Mutating an antibody Fv against the POU-specific domain of human pituitary-specific positive transcription factor 1

Target sequence: MDSPEIRELEKFANEFKVRRIKLGYTQTNVGEALAAVHGSEFSQTTICRFENLQLSFKNACKLKAILSKWLEEAE

Starting Fv, with the heavy chain (HC) and light chain (LC) each numbered sequentially: VH: QVQLVQSGAEVKKPGSSVKVSCKASGYTFSRYLIHWVRQAPGQGLEWIGVISASLDLKAYNQKFKGRATITADKSTSTAYMELSSLRSEDTAVYYCARGGRPIPRPDGFMAVWGQGTLVTVSS VL: QIQLTQSPSSLSASVGDRVTITCSASSSVSYIYWYQQKPGKAPKAWIYKTSNLASGVPSRFSGSGSGTDYTLTISSLQPEDFATYYCQQSSGGSYTFGGGTKVEIK

The predicted pose of the binder on its target:
């Protein structure tokens, strides 16, 4: 249904997409950067699914934490 | 100048653990990857794993998963590698090496190496 | 995971000889990195992204290749080039080294 955690995830996914594009990074660039340090489970497809809210809630929350740190380092 | 200085040689018994340190200087520690690589006597180079302190992410060679633990302390600019359940075949020189920045583009080059730490596992 | 096979495993050559070391990958890679290691010393970064010499590397060294087949070439071998050379790849956060090529001066 409608939970605060889901709304926060939706807000972050939209914000991440906007900030990623503003910084000039493709989904592939982000996937490759994370794969360098966390292996093949990160890809363009992973980032795409995150931005489109197509991951499980558990996996989306894990990735949100990682992508938040990624944005801090990229900016 | 970029420098990696490792802890001293260790002699260990089978079944024990070792923790090797790698102190970085001359650059922004958290922004670069740190790799761990080992070399058994007379043998080649073997990758153990990698850490990004800024992303709080790590990856391991599957051979060492479950036995190796790589950590980093940003406040002291020091990376650590701990290997548990030691066996005689773990006798090697252990190196840390500075990799590239994961952002904006990953680079697999290990540009700067520590001096190495000899770990001897004998009964 | 991608395996790297270096050839030859060792070689012996005279000062002034042209030396070529090969590194073959089990599947296509974007780049190969090379390291020089002398006995009792840590490896040194030597060639990055297939063909770029690291700082301080003499111009007699070169790297080339693409896909699965890569080479390190020494155009005129010098006594200080006695060392073991390792290739390395880093596809997808998987890092592997070749077995090394030991270069001995006659």
């Amino acid at each position: 249904m409608d939970s605060p955690e889901i709304r926060e995830l939706e807000k972050f996914a939209n914000e991440f997409k906007v900030r990623r594009i503003k910084l000039g990074y493709t989904q592939t660039n982000v996937g490759e950067a994370l794969a360098a340090v966390h292996g093949s489970e990160f890809s363009q497809t992973t980032i795409c699914r995150f931005e489109n809210l197509q991951l499980s809630f558990k996996n989306a929350c894990k990735l949100k934490a990682i992508l938040s740190k990624w944005l801090e380092e990229a900016e | 100048q970029v420098q990696l200085v490792q802890s001293g040689a260790e002699v260990k018994k089978p079944g024990s653990s070792v923790k090797v340190s790698c102190k970085a200087s001359g650059y922004t520690f958290s922004r670069y990857l740190i790799h761990w690589v080992r070399q058994a006597p007379g043998q080649g180079l073997e990758w153990i794993g990698v850490i990004s302190a800024s992303l709080d992410l790590k990856a391991y060679n599957q051979k060492f998963k479950g036995r190796a633990t790589i950590t980093a302390d940003k406040s002291t600019s020091t990376a650590y590698m701990e290997l548990s359940s030691l066996r005689s075949e773990d006798t090697a020189v252990y190196y840390c090496a500075r990799g590239g920045r994961p952002i904006p583009r990953p680079d697999g080059f290990m540009a700067v190496w520590g001096q190495g730490t000899l770990v001897t596992v004998s009964s | 995971q991608i395996q790297l096979t270096q050839s030859p495993s060792s070689l012996s050559a005279s000062v002034g000889d042209r030396v070529t070391i090969t590194c073959s990958a089990s599947s296509s890679v974007s780049y190969i990195y090379w390291y020089q290691q002398k006995p009792g010393k840590a490896p040194k970064a030597w060639i990055y992204k297939t063909s770029n010499l690291a700082s301080g590397v003499p111009s007699r060294f070169s790297g080339s290749g693409s896909g699965t087949d890569y080479t390190l070439t020494i155009s005129s071998l010098q006594p200080e080039d006695f060392a073991t050379y390792y290739c390395q790849q880093s596809s997808g956060g998987s890092y592997t080294f070749g077995g090394g090529t030991k270069v001995e001066i006659k």

Every structure and every change in binding described here is computed, not measured in a laboratory.

1. What does HC K58->T, in CDR-H2, do to predicted affinity for the target? Result: It raises it, and this mutant becomes the baseline. HC K58 hydrogen-bonds through its backbone to target H38. Threonine keeps that bond and adds a backbone-to-backbone bond with target V37, while LC G92 gains one with target S40. Because these are main-chain contacts, the branched threonine may help by favoring an extended backbone.

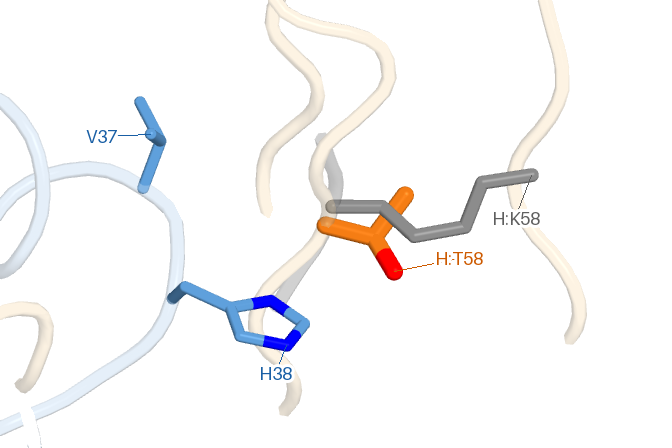
HC K58->T near target V37 and H38, with the old side chain gray, the new one orange and target residues blue. The close-ups each come from a single predicted structure, whose polar contacts are dashed; the text counts only contacts that most of the models share.

2. How do HC S54->G and HC I103->V together change predicted binding? Result: They leave it about as it is, so the baseline stays. Both smaller residues loosen their contacts, HC 54 with target E73 and HC 103, in CDR-H3, with target W70, E73 and A74. The salt bridge from HC R31 to target E73 also goes. New hydrogen bonds, from HC R101 to target E73 and HC P102 to target W70, may compensate.

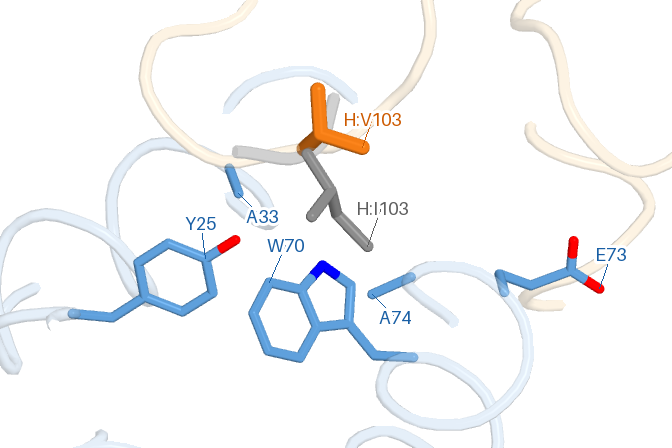
HC I103->V near target Y25, A33, W70, E73 and A74.

3. Is the combination of HC L33->F, HC V50->I and LC G92->Q beneficial, detrimental or neutral? Result: Strongly detrimental in the prediction. In the baseline, HC L33 rests against target V37, HC V50 grazes target A36 and V37, and LC G92 bonds to target S40. All the replacements are larger, so crowding is plausible, but the mutant cannot be placed reliably and no single mutation can be blamed.

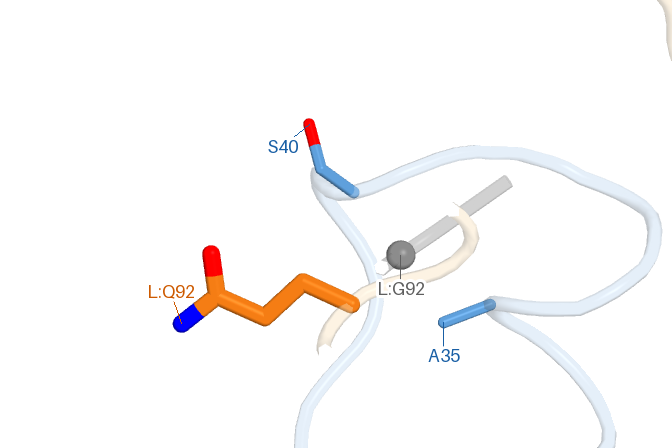
LC G92->Q near target A35 and S40.

4. Would HC L57->Q be preferred over the baseline for engaging the target? Result: No, the baseline is predicted to bind far better. HC L57, in CDR-H2, nestles against target V37, H38 and I66. With glutamine, no dependable complex emerges, probably because a polar amide suits this largely nonpolar patch poorly.

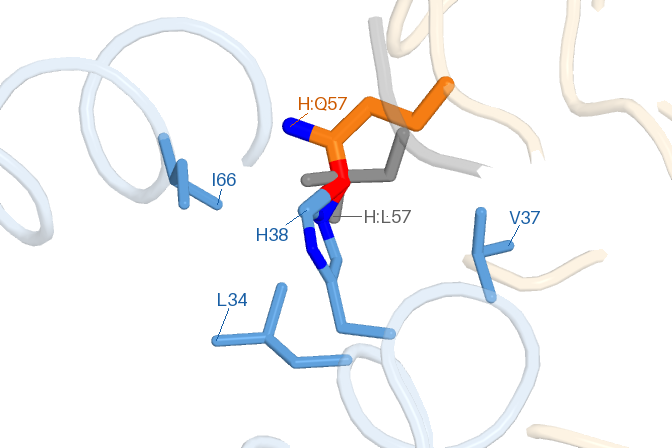
HC L57->Q near target L34, V37, H38 and I66.

5. True or false: a mutant with HC R31->K, HC S54->G and HC P104->S would outperform the baseline? Result: False, it is expected to underperform. HC 31 gives up its salt bridge to target E73, HC 54 loses its close fit there, and HC S104 only brushes target Y25, where proline sat snugly. HC A59 also loses its backbone bond with target V37. A new salt bridge from HC R105 to target E32 apparently cannot cover these losses.

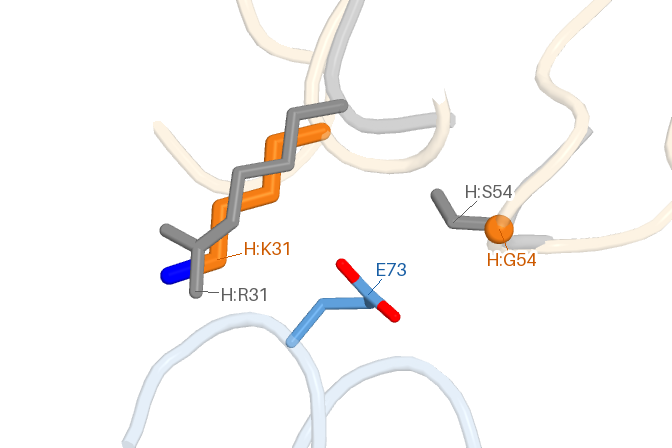
HC S54->G and HC R31->K near target E73.

6. With HC R31->K alone, does the binder hold onto the target as well as before? Result: Yes, about as well in the prediction, and the baseline is unchanged. This CDR-H1 lysine makes only faint contact with target E73, where arginine formed a salt bridge. HC R105 again pairs with target E32, which may offset both that loss and the contacts shed by HC A59 and HC P106.

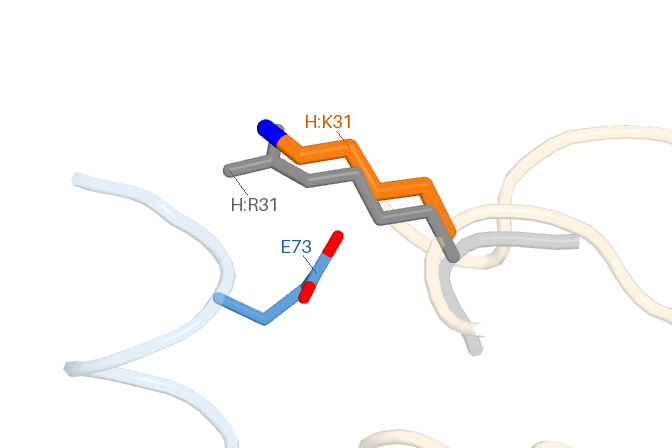
HC R31->K near target E73.

7. What do HC R31->K, HC S54->G and HC I103->V do to affinity? Result: Nothing meaningful; predicted affinity holds steady, and none is kept. All three positions ease away from target E73, while HC S30 gains a hydrogen bond to it and HC V50 settles against target V37. Mutant 5 shares the first two mutations, so suspicion for its decline falls on HC P104->S, though that change is not isolated.

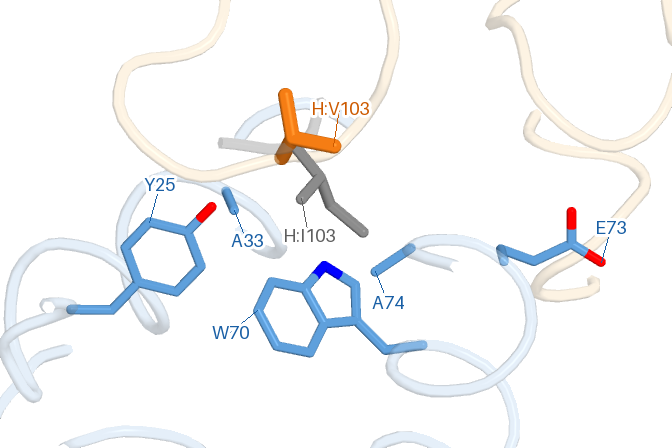
HC I103->V near target Y25, A33, W70, E73 and A74.

8. How do HC S54->T, HC I103->P and LC G92->S change binding? Result: They erode predicted binding severely, leaving no trustworthy arrangement to inspect. HC I103 ordinarily lies against target W70, E73 and A74, and proline could both shrink that contact and bend the loop. The other mutations alter residues touching target E73 and S40, so the cause remains open.

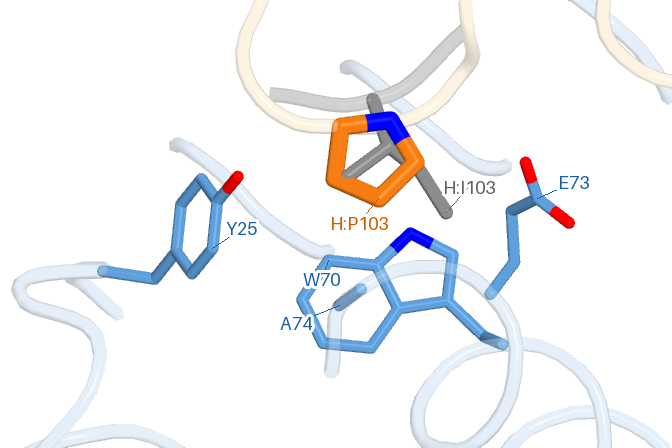
HC I103->P near target Y25, W70, E73 and A74.

9. Which label fits HC L57->D: beneficial, detrimental or neutral? Result: Detrimental, by a large computed margin. As with glutamine, the binder finds no convincing position on the target. Burying a charge against target V37, H38 and I66 should be costly, and the two polar replacements together suggest that this site needs a hydrophobic side chain.

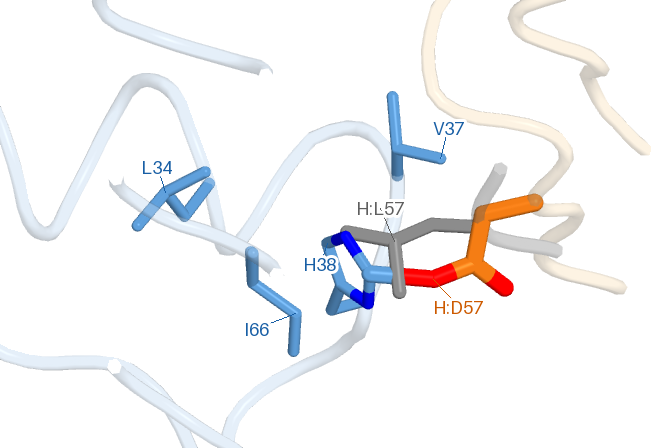
HC L57->D near target L34, V37, H38 and I66.

10. Would HC P102->V, in CDR-H3, be preferred over the baseline? Result: Yes, it is predicted to bind better, and it joins HC T58 in the new baseline. Proline and valine both merely skim target A33, so the contacts do not explain the gain. Removing the proline ring may let the loop settle more comfortably.

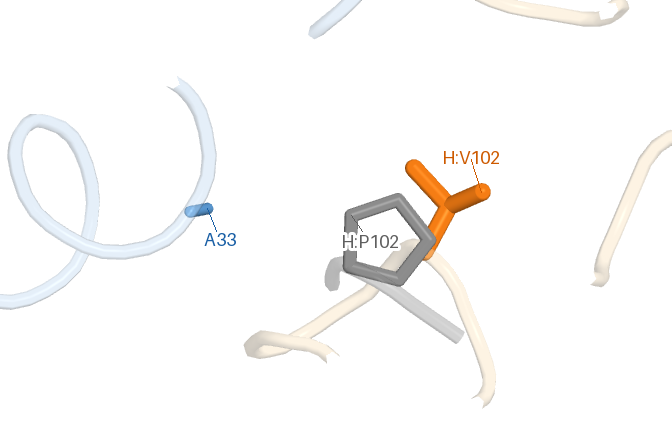
HC P102->V near target A33.

11. True or false: HC I103->V with LC G93->W would outperform the baseline? Result: False, it is predicted to fall far short, with no reliable bound structure. In the baseline, HC I103 meets target Y25, W70, E73 and A74, and LC G93, in CDR-L3, shares a backbone hydrogen bond with target A35. Since mutants 2 and 7 tolerate the valine, the likelier problem is a bulky tryptophan so close to the target's backbone.

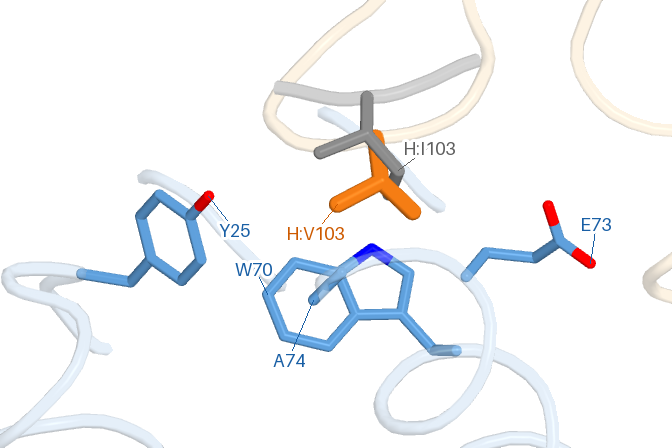
HC I103->V near target Y25, W70, E73 and A74.

12. Does a mutant with HC T58->K and HC R101->G hold on as well as the baseline? Result: No, its predicted hold is far weaker, and its placement is uncertain. The first mutation restores the starting lysine beside target H38. HC R101 has no consistent target contact in the baseline, but glycine there could make CDR-H3 too flexible. This pair alone cannot separate the two effects.

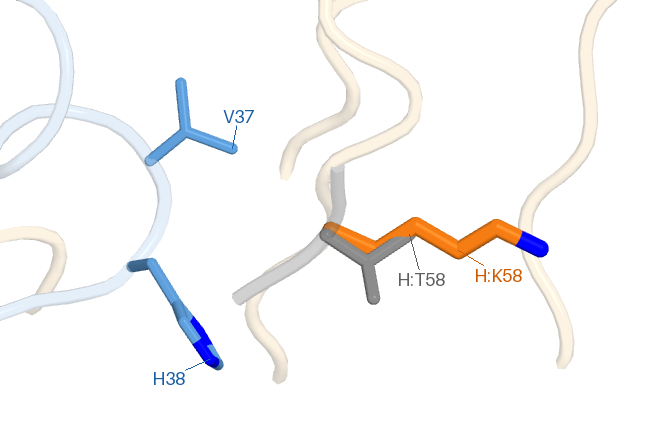
HC T58->K near target V37 and H38.

13. What do HC T58->L, HC I103->F and LC G92->S do to affinity? Result: They lower predicted affinity sharply, and no credible complex forms. Phenylalanine may be too large for the site formed by target Y25, W70, E73 and A74. However, the backbone bonds to target H38 and S40 could also suffer, and every mutant so far that replaces LC G92 fares badly.

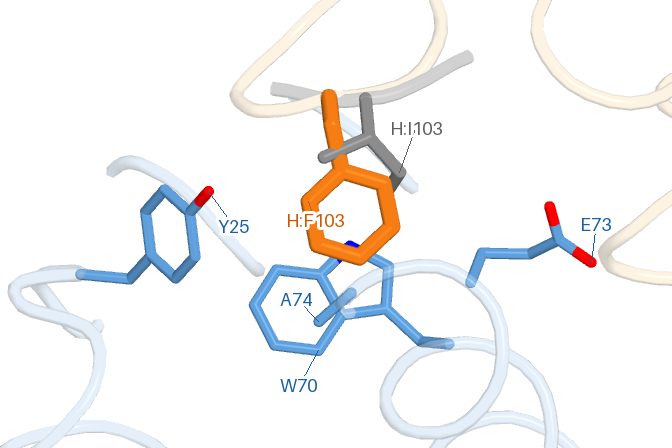
HC I103->F near target Y25, W70, E73 and A74.

14. How does HC T58->K paired with HC I103->V change binding? Result: Modelled binding stays much the same, and neither mutation is adopted. Lysine loses the backbone bond to target H38, while valine keeps isoleucine's partners. New contacts, including HC S30 with target E73 and HC P104 with target N29, may balance the loss. The tie points toward HC R101->G as the main liability in mutant 12.

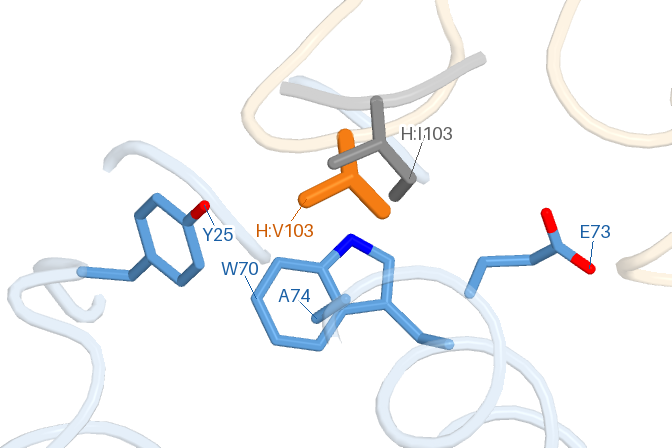
HC I103->V near target Y25, W70, E73 and A74.

15. Are HC S54->G, HC A111->G and LC G93->A together beneficial, detrimental or neutral? Result: Neutral in the prediction, so the baseline stands. HC G54 only grazes target E73, where serine fit closely, and HC 111 has no lasting target contact either way. LC A93 preserves the backbone bond with target A35. Gains such as a hydrogen bond from HC S30 to target E73 may make up the difference.

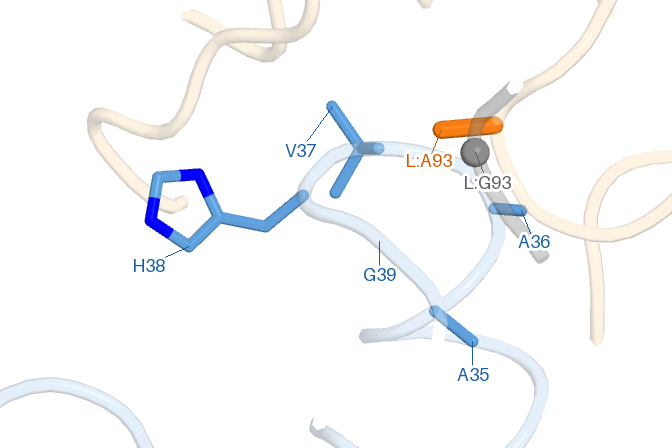
LC G93->A near target residues A35 through G39.

16. Would LC G93->A alone be preferred over the baseline? Result: No; neither is predicted to bind better, and glycine stays. The backbone bond with target A35 persists, and HC V50 moves against target V37 without evident benefit. There seems to be room for a methyl group here, whereas mutant 11 suggests there is none for tryptophan.

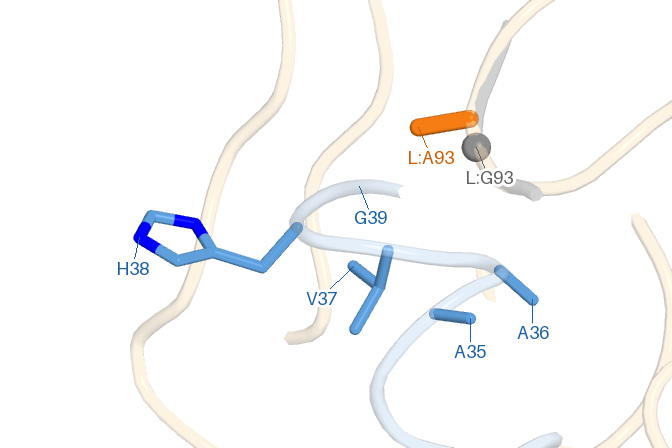
LC G93->A near target A35, A36, V37, H38 and G39.

17. True or false: HC R31->K with HC I103->V would outperform the baseline? Result: True, it is predicted to bind better, and both mutations are carried forward. In this baseline HC R31 only leans on target E73, whereas lysine forms a salt bridge. Valine retains target Y25, W70, E73 and A74, while HC P104 reaches target N29 and HC R105 reaches target E32. Both mutations appear in earlier ties, so the gain may depend on their pairing or on HC V102.

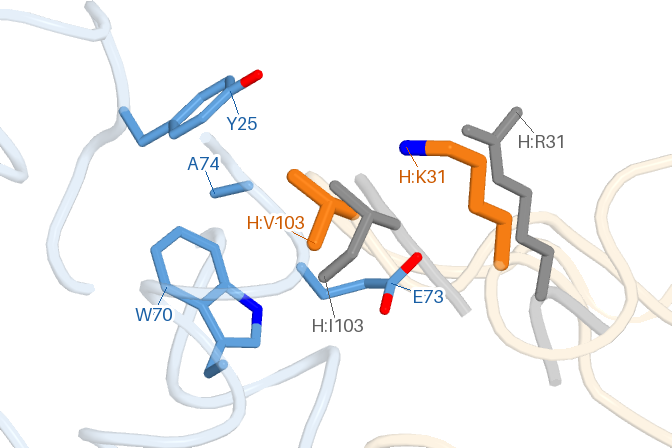
HC I103->V and HC R31->K near target Y25, W70, E73 and A74.

18. With HC L33->I, HC S54->G and LC G93->A, does the binder hold on as well as before? Result: Yes, and even better by prediction, so all three are kept. HC I33 still rests on target V37, HC G54 eases off target E73, and LC A93 keeps its bond with target A35. HC K31 gains a hydrogen bond to the backbone of target E73 and HC A59 meets target H38, although LC G92 loses its bond with target S40. The ties in mutants 15 and 16 hint that isoleucine matters, but it is never tested alone.

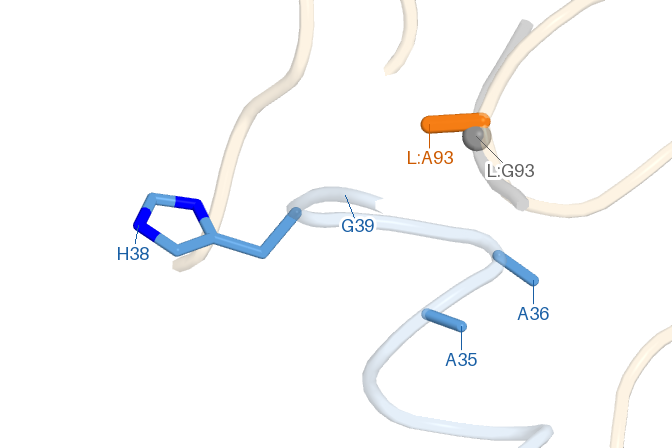
LC G93->A near target A35, A36, H38 and G39.

The best design is mutant 18, which is predicted to bind far better than the start and has a confidently modelled interface. It carries HC R31->K, HC L33->I, HC S54->G, HC K58->T, HC P102->V, HC I103->V and LC G93->A.

Final sequence: VH: QVQLVQSGAEVKKPGSSVKVSCKASGYTFSKYIIHWVRQAPGQGLEWIGVISAGLDLTAYNQKFKGRATITADKSTSTAYMELSSLRSEDTAVYYCARGGRVVPRPDGFMAVWGQGTLVTVSS VL: QIQLTQSPSSLSASVGDRVTITCSASSSVSYIYWYQQKPGKAPKAWIYKTSNLASGVPSRFSGSGSGTDYTLTISSLQPEDFATYYCQQSSGASYTFGGGTKVEIK

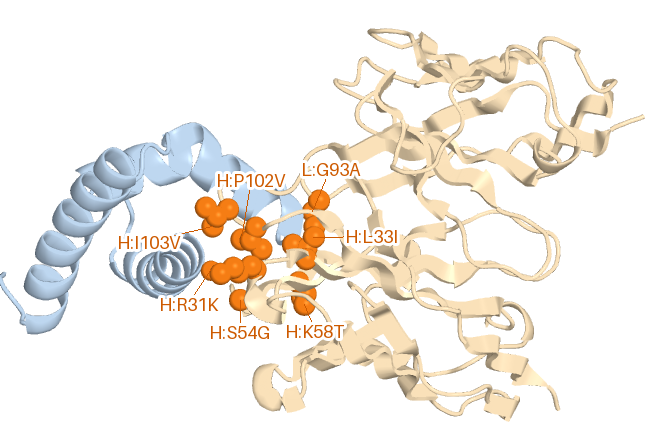
The whole final complex, with the target pale blue, the binder pale orange and side chains that differ from the start as orange spheres.

What, then, does this target want from a binder? The predictions favor hydrophobic cover for target V37 and its surroundings. The clearest case is leucine at HC 57, supported by an aliphatic residue at HC 33. Around target W70 and Y25, they favor leucine at HC 55, valine or isoleucine at HC 103 and probably proline at HC 104, with valine preferred to proline at HC 102.

Polar contacts complete the modelled interface. HC K31, HC D56 and HC R105 supply opposite charges to target E73, K69 and E32, respectively. HC T58 and HC A59 pair with the backbone of target V37, while a small residue at LC 93 and tyrosine at LC 95 bond to the backbone of target A35 and A36.

The predictions argue most directly against polar or charged replacements at HC 57. On the weaker evidence of combined mutations, they also discourage aromatic bulk at HC 33, HC 103 or LC 93, proline at HC 103, glycine at HC 101, and replacing the glycine at LC 92.